# A helical minibinder against a staphylococcal helix-turn-helix regulator

A methionine stood out from one helix of the target, forming a greasy patch with a phenylalanine and a valine amid a border of lysines. The protein was a helix-turn-helix transcriptional regulator from Staphylococcaceae, possibly a single domain of it, and its partner was a 92-residue minibinder.

Target sequence: MSVAIKKMAFKFSIVKKGWNVKQLAEQVPMDYVYLNKIINGKANPSDLMAIKIANALNVDVSEIFEMKEKV

Starting binder: SKEARKAYDKFAEKVAKNVADGLKEIRKAVMKEAKDPEKADDDFDEFENRVQLGAIRILLGIAKEVAKISGESKEYVKMLENLEKTVDKKLQ

Here is the predicted structure of the unmutated complex.
Amino acid sequence: MSVAIKKMAFKFSIVKKGWNVKQLAEQVPMDYVYLNKIINGKANPSDLMAIKIANALNVDVSEIFEMKEKV
Amino acid sequence: SKEARKAYDKFAEKVAKNVADGLKEIRKAVMKEAKDPEKADDDFDEFENRVQLGAIRILLGIAKEVAKISGESKEYVKMLENLEKTVDKKLQ
């Protein structure tokens, strides 16, 4: 399964938390550089990592990630 | 007022999609003329971030006005105002 970031929805979610990206990286936790690549669409996270990011932001995975079917 | 929130959410979703599509096309055009493609792509990421925050700022203003005319609580309207302030600070 492929997972792609919904950039504006993500920005909305992090704004609601009052965090910057570095603070989100600390809360997940995960590597800041890798997180930054994900949010800019330069890397796609695993399903597990997408869930961890969504959980840190207290949102459903589908709110900030589009789940794409592999064919 | 659940109907007003649903209508707003649909509107916001359409705006987000149009912004994403427009930025994709603008990035394509900028990259075609780039002397340093890697730097241009990184510069565009910063530009894209500012455009998206600007769009969110506009959407928050609309959400606040919709909340006011649909009779949402003063607490909900205040929450939206605080989000506007947060985005304004990020845009500085």

In the starting model, binder A16 and V19 in helix 1 and Q52 and A55 in helix 2 surrounded that methionine, target M8. Further along helix 2, I56 and L60 covered target F12, while the acidic D41, D45 and E48 paired with target K42 or K7. Helix 3 lay over target V15. Residues below belong to the binder unless marked as the target's.

All the structures and binding effects here, however plausible, were computed rather than measured.

## 1. E48M + L83Y

The E48M + L83Y variant was predicted to associate with the target less readily than the running best, at this point the starting design. E48 in helix 2 had formed a salt bridge with target K7, and L83 in helix 3 had rested on target V15 and K16. The variant could not be placed reliably and was dropped. Methionine cannot replace a charge pair, though the bulkier tyrosine may also have contributed.

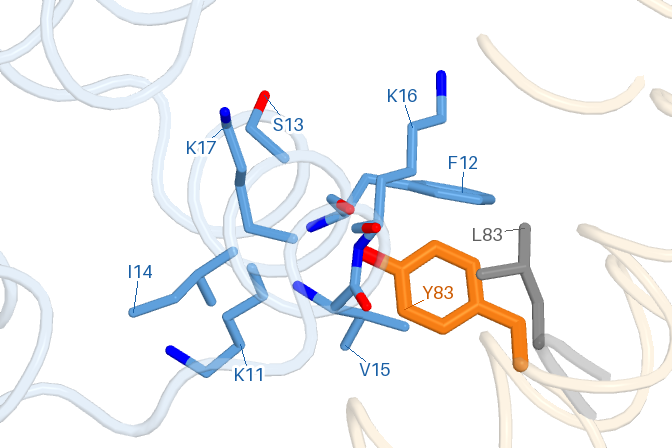
L83Y laid onto the earlier pose beside target K11 through K17, with the old side chain gray, the new one orange and target residues blue. Here and below, any dashes link polar atoms that lie close in one sampled model; the description keeps to bonds found in a majority of the models.

## 2. I56L + L83V

Against the running best, I56L + L83V was predicted to give a poorer binder. I56 in helix 2 had leaned on target K11 and F12, and L83 on target V15 and K16. Both changes preserved hydrophobicity while altering branching or reach, so shape may have mattered, but there was no trustworthy pose to check. Neither was kept.

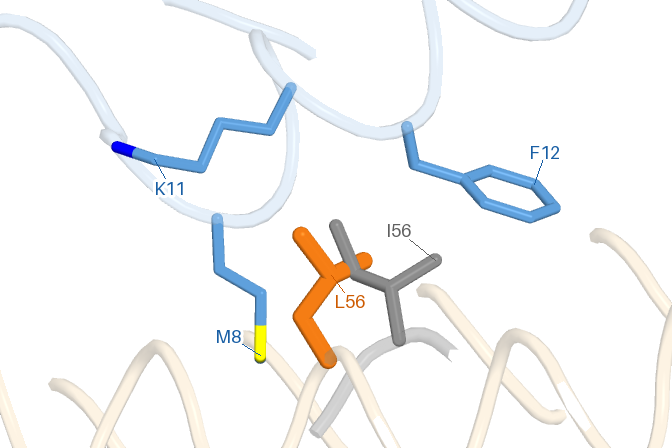
I56L beside target M8, K11 and F12.

## 3. G22Q + K89D

With G22Q + K89D, the complex was expected to form about as readily as before. Neither G22 in helix 1 nor K89 in helix 3 had consistently touched the target, which fits a neutral result, although the variant's placement was uncertain. The starting design remained the running best.

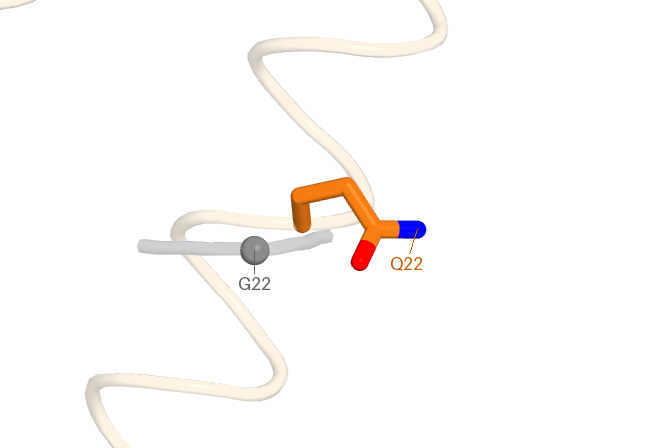
G22Q, with no target residue near enough to draw.

## 4. L59F + L60M

The L59F + L60M variant was modelled as associating less readily than the running best and was discarded. In helix 2, L59 had grazed target M8 and F12, while L60 sat against target F12. A rigid ring beside a more flexible methionine may have fitted that surface poorly, but the new contacts could not be assigned.

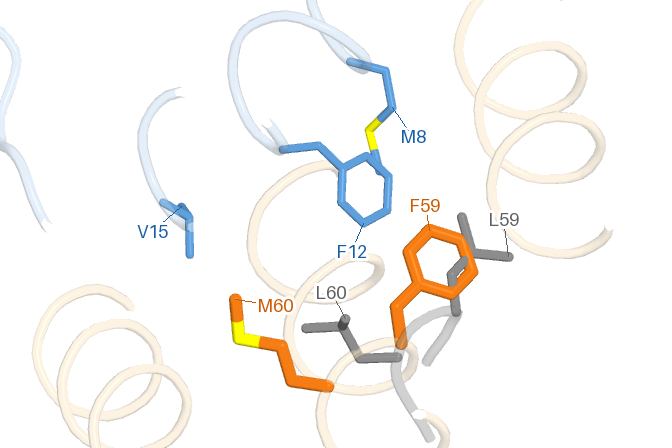
L59F + L60M near target M8, F12 and V15.

## 5. N49Q + I56Y

Relative to the running best, N49Q + I56Y weakened predicted binding and was not retained. N49 in helix 2 had lain against target K11, and I56 against target K11 and F12. No dependable arrangement emerged. Tyrosine may have been too large for so central a position, though the longer amide could share the blame.

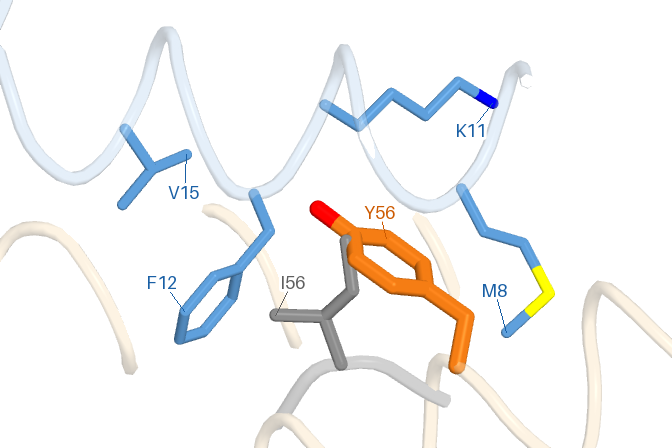
I56Y with target M8, K11, F12 and V15.

## 6. V19A + L60P

After V19A + L60P, the complex was predicted to form about as readily as with the running best, which stayed in place. Position 19 let go of target M8, position 60 let go of target F12, and the binder shifted. A12 now met target F12, E13 met target M8 and D42 reached target V33, while the E48 bridge to target K7 disappeared. Proline usually disturbs a helix, so the even result may reflect compensation in a different pose.

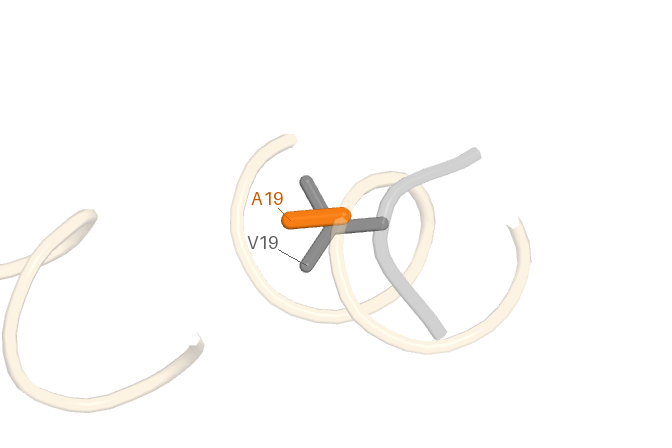
V19A, with the old binder laid onto the new pose and no target residue close enough to draw.

## 7. Q52H

The Q52H variant was predicted to associate far more readily than the running best. Glutamine, in the middle of helix 2, had contacted target M8 and K11 and hydrogen-bonded to the latter. Histidine did the same and also reached target K7. Elsewhere, L59 settled onto target F12 and N49 left target K11.

Because this change came alone, the gain belonged to it. The flat imidazole plausibly offered a broader, less flexible surface to the methionine and the lysine stems while remaining a hydrogen-bond partner. H52 was carried forward.

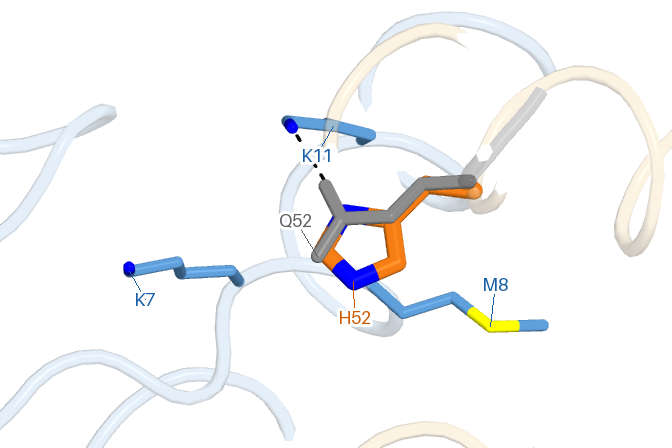
Q52H among target K7, M8 and K11.

## 8. Y8M + L83W

Against the running best, Y8M + L83W was computed to give a better binder, and both changes were kept. Binder Y8 in helix 1 had only brushed target F12, and its replacement made no lasting contact. W83 lay on target K16, giving up leucine's contact with target V15, which T86 now met. L59 slipped off target F12. An indole can lie favorably along a lysine's aliphatic stem, but the effects of the two changes could not be separated.

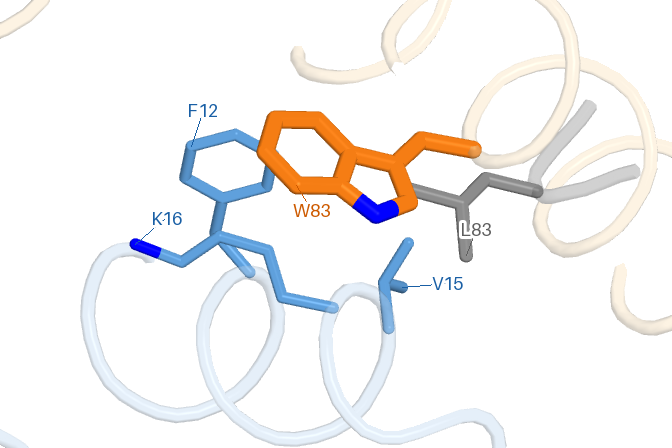
L83W beside target F12, V15 and K16.

## 9. A20D + A55V

With A20D + A55V, the complex was expected to form more readily, and this became the running best. A20 in helix 1 had had no regular partner, whereas aspartate nestled against target K7 and M8 and hydrogen-bonded to their backbone. A carboxylate suits the free amide groups at the start of a helix, so it may have acted as a cap.

V55 kept alanine's contact with target M8, using a larger hydrophobic side chain. E48 drew against target K7 and L59 regained target F12, while H52 lost its hydrogen bond to target K11 and I56 lost a contact with target M8. Either change could have supplied the gain.

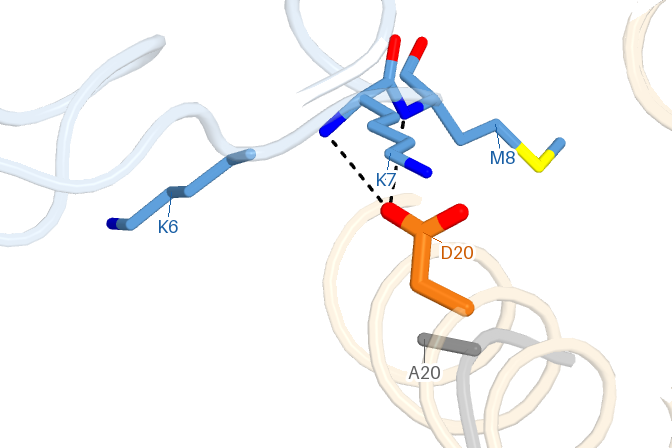
A20D next to target K6, K7 and M8.

## 10. D43K + V66I

The D43K + V66I variant was predicted to associate about as readily as the running best and was not adopted. Neither helix 2 position engaged the target before or after, which probably explains why even a charge reversal made little difference.

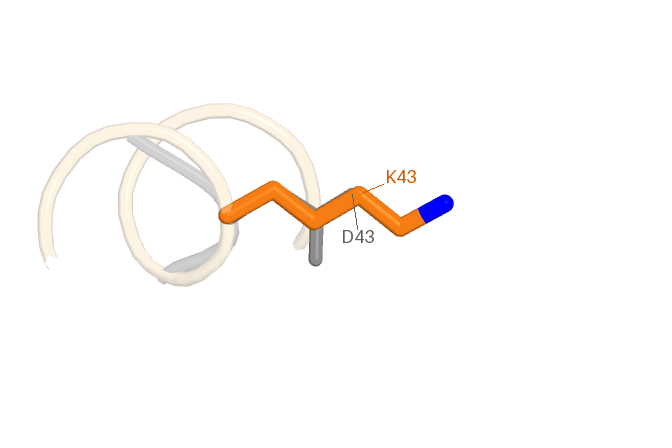
D43K, with no target residue within drawing range.

## 11. A16Y + L59Y

Compared with the running best, A16Y + L59Y was predicted to leave a poorer binder. Y16 retained alanine's contact with target M8 and added target F12, which Y59 touched just as leucine had. I56 gained target M8 and W83 gained target F12. These extra contacts did not explain the decline, although crowding of rings around the phenylalanine was one possibility. The pair was set aside.

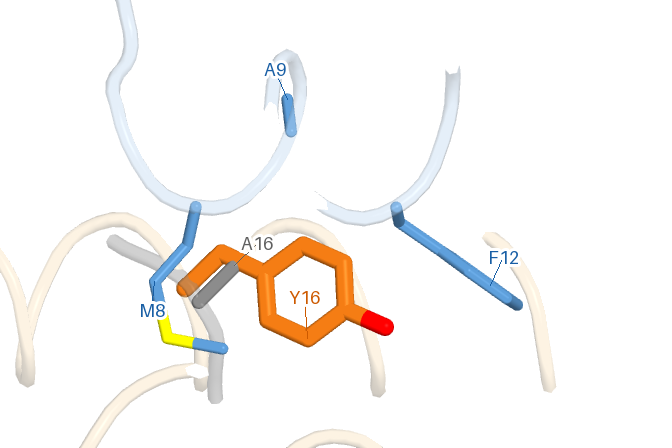
A16Y beside target M8, A9 and F12.

## 12. L60Y + T86L

Once the binder carried L60Y + T86L, its complex was computed to form far less readily, so the running best stood. Y60 still met target F12, but L86 in helix 3 only skimmed target V15, where threonine had sat snugly. K90 lost both target V15 and its hydrogen bond to the backbone of target W19, and D20 eased off target K7. One or both larger side chains may have levered helix 3 away.

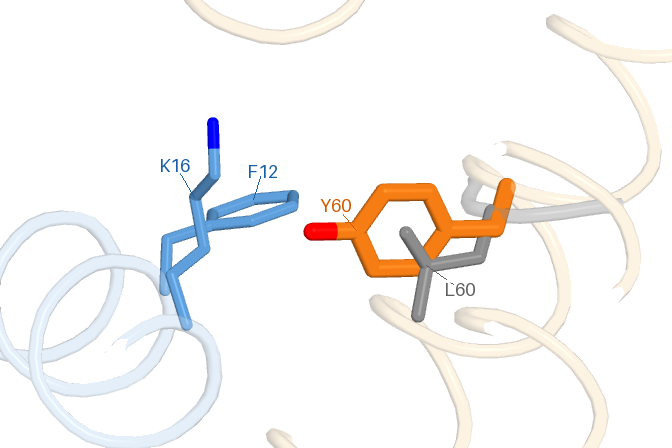
L60Y near target F12 and K16.

## 13. D45E + L59M

The D45E + L59M variant was predicted to associate far less readily than the running best and was rejected. E45 in helix 2 preserved aspartate's contact with target N40 and its salt bridge to target K42, and M59 stayed on target F12. That ring lost L60 and picked up A12 and A16, suggesting some repacking. The contacts did not account for so large a penalty from such conservative changes.

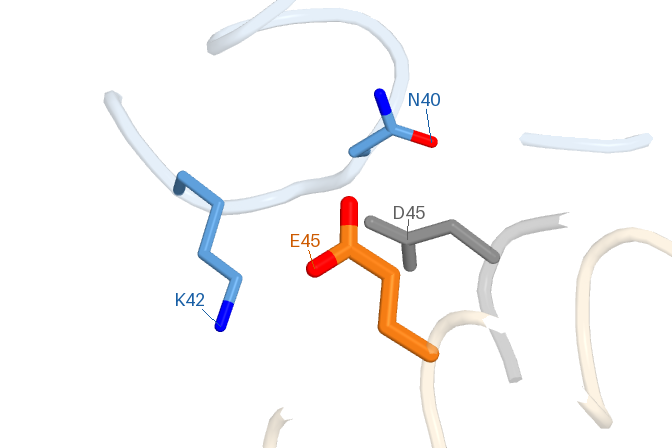
D45E with target N40 and K42.

## 14. D20E + E48Y

Against the running best, D20E + E48Y gave a far poorer binder in the prediction, and neither change survived. D20 had gripped the backbone of target K7 and M8, and E48 had paired with target K7. The variant found no convincing pose. An extra methylene could have misplaced the capping carboxylate, while tyrosine removed the charge that complemented the lysine.

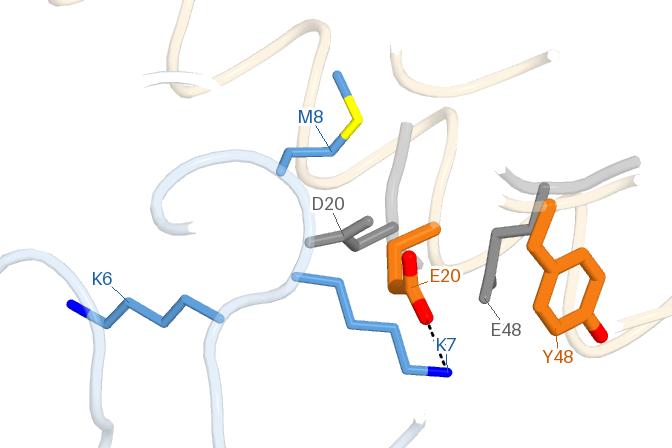
D20E + E48Y around target K6, K7 and M8.

## 15. W83A + K90L

With W83A + K90L, the complex was predicted to form more readily, and both changes entered the running best. W83 had lain on target K16 and bonded to its backbone, while K90 had touched target V15 and bonded to the backbone of target W19. Their replacements made only glancing contacts, A83 with target V15 and K16, and L90 with target V15, W19 and N20.

Meanwhile M79 took over target K16, H52 recovered its hydrogen bond to target K11 and I56 regained target M8, although D20 sat less closely. Trimming helix 3 may have let helix 2 seat better, and shedding a positive charge may have helped against this lysine-rich site.

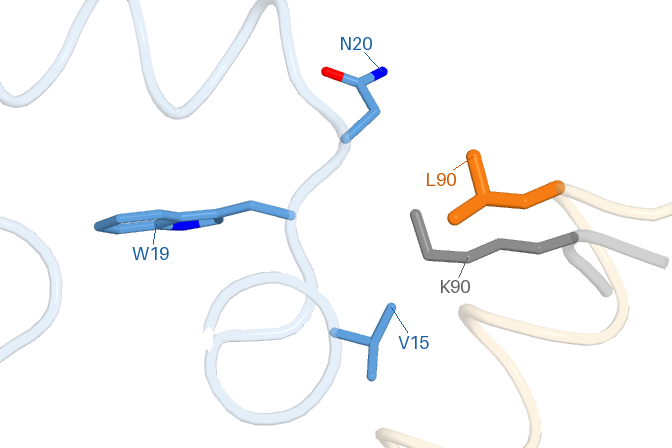
K90L near target V15, W19 and N20.

## 16. E48N + L59R

The E48N + L59R variant was modelled as associating far less readily than the running best and was abandoned. Asparagine removed the charge E48 had offered target K7, and arginine put a positive charge where L59 had covered target F12. Both seemed ill suited to a hydrophobic patch edged with lysines, though the binder's position was too uncertain to confirm this.

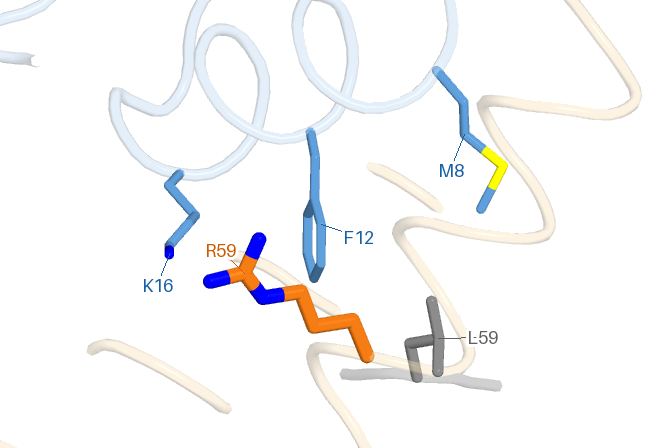
L59R laid onto the earlier pose, beside target M8, F12 and K16.

## 17. D45E + V87F

Relative to the running best, D45E + V87F was expected to leave a far weaker binder and was not kept. F87 in helix 3 stayed on target V15, as valine had. E45 still bridged to target K42 but left target N40, and D41 lost its own bridge to that lysine. A new bridge from D9 to target K16 did not compensate. Both variants containing D45E fared badly, hinting that the acid's length mattered, but neither isolated it.

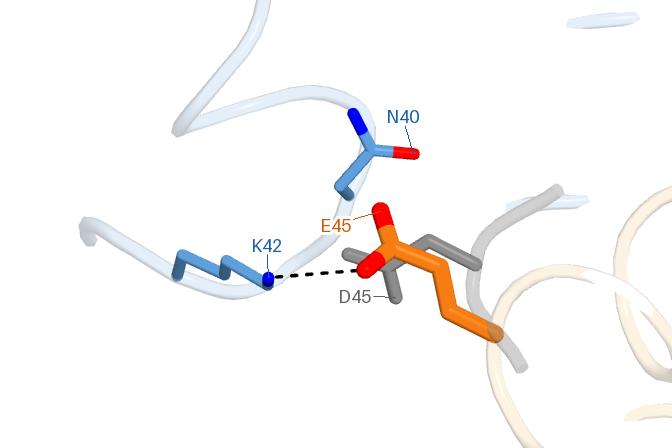
D45E alongside target N40 and K42.

## 18. I56Q + T86Y

After I56Q + T86Y, the complex was predicted to form less readily, leaving the running best unchanged. Y86 kept threonine's contacts with target V15 and G18, reached target W19 and hydrogen-bonded to the backbone of target W19 and N20. Q56, however, touched only target F12, whereas isoleucine had also spanned target M8 and K11. Losing central hydrophobic packing may have outweighed the gains at the rim.

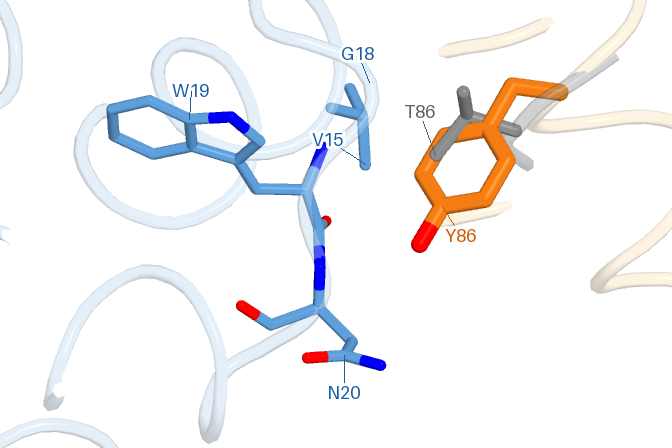
T86Y beside target V15, G18, W19 and N20.

## 19. A83F

The A83F variant was computed to associate less readily than the running best, so alanine stayed. A83 had scarcely reached target V15 and K16. Phenylalanine lay against target K16, and M79 lost its contact there. Since tryptophan had earlier been part of an improvement, bulk alone was an unlikely explanation. In this later setting, the ring may have displaced a more useful methionine contact.

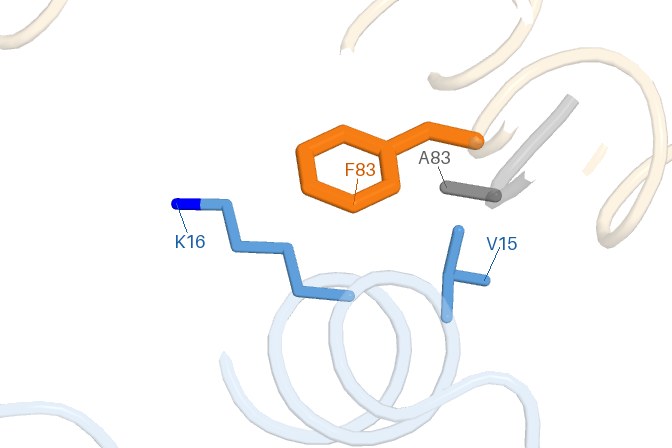
A83F with target V15 and K16.

## The final design

The overall best came from variant 15 and carried Y8M + A20D + Q52H + A55V + L83A + K90L. It was predicted to bind far better than the starting design, with a confidently modelled interface.

Final binder: SKEARKAMDKFAEKVAKNVDDGLKEIRKAVMKEAKDPEKADDDFDEFENRVHLGVIRILLGIAKEVAKISGESKEYVKMLENAEKTVDKLLQ

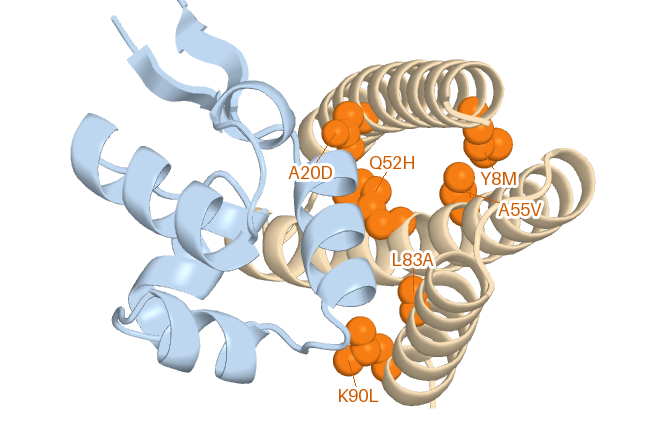
The whole final complex, with the target pale blue, the binder pale orange and side chains that differ from the start as orange spheres.

## What this target wanted from a binder

The predictions favored a compact hydrophobic face: A16, V19 and V55 around target M8, I56 spanning target M8, K11 and F12, and leucines at 59 and 60 over target F12. Histidine at 52, combining a flat ring with a hydrogen bond to target K11, was the only improvement traced to a single change.

Around that core they favored well-placed polar groups: D20 at the backbone of target K7 and M8, E48 at the charge of target K7, N49 at target K11, and D41 and D45 at target K42. On helix 3, a light touch was preferred, with M79 on target K16, T86 and V87 on target V15, and alanine at 83 alongside leucine at 90.

The predictions disfavored variants that put aromatic rings at 16, 56, 59 or 60, brought glutamine to 56 or arginine to 59, neutralized E48, or lengthened the aspartates at 20 and 45. Those cautions all came from paired changes, so each remains an inference. Added contacts alone did not ensure better predicted binding, and the favored designs kept the central packing and its acidic border together.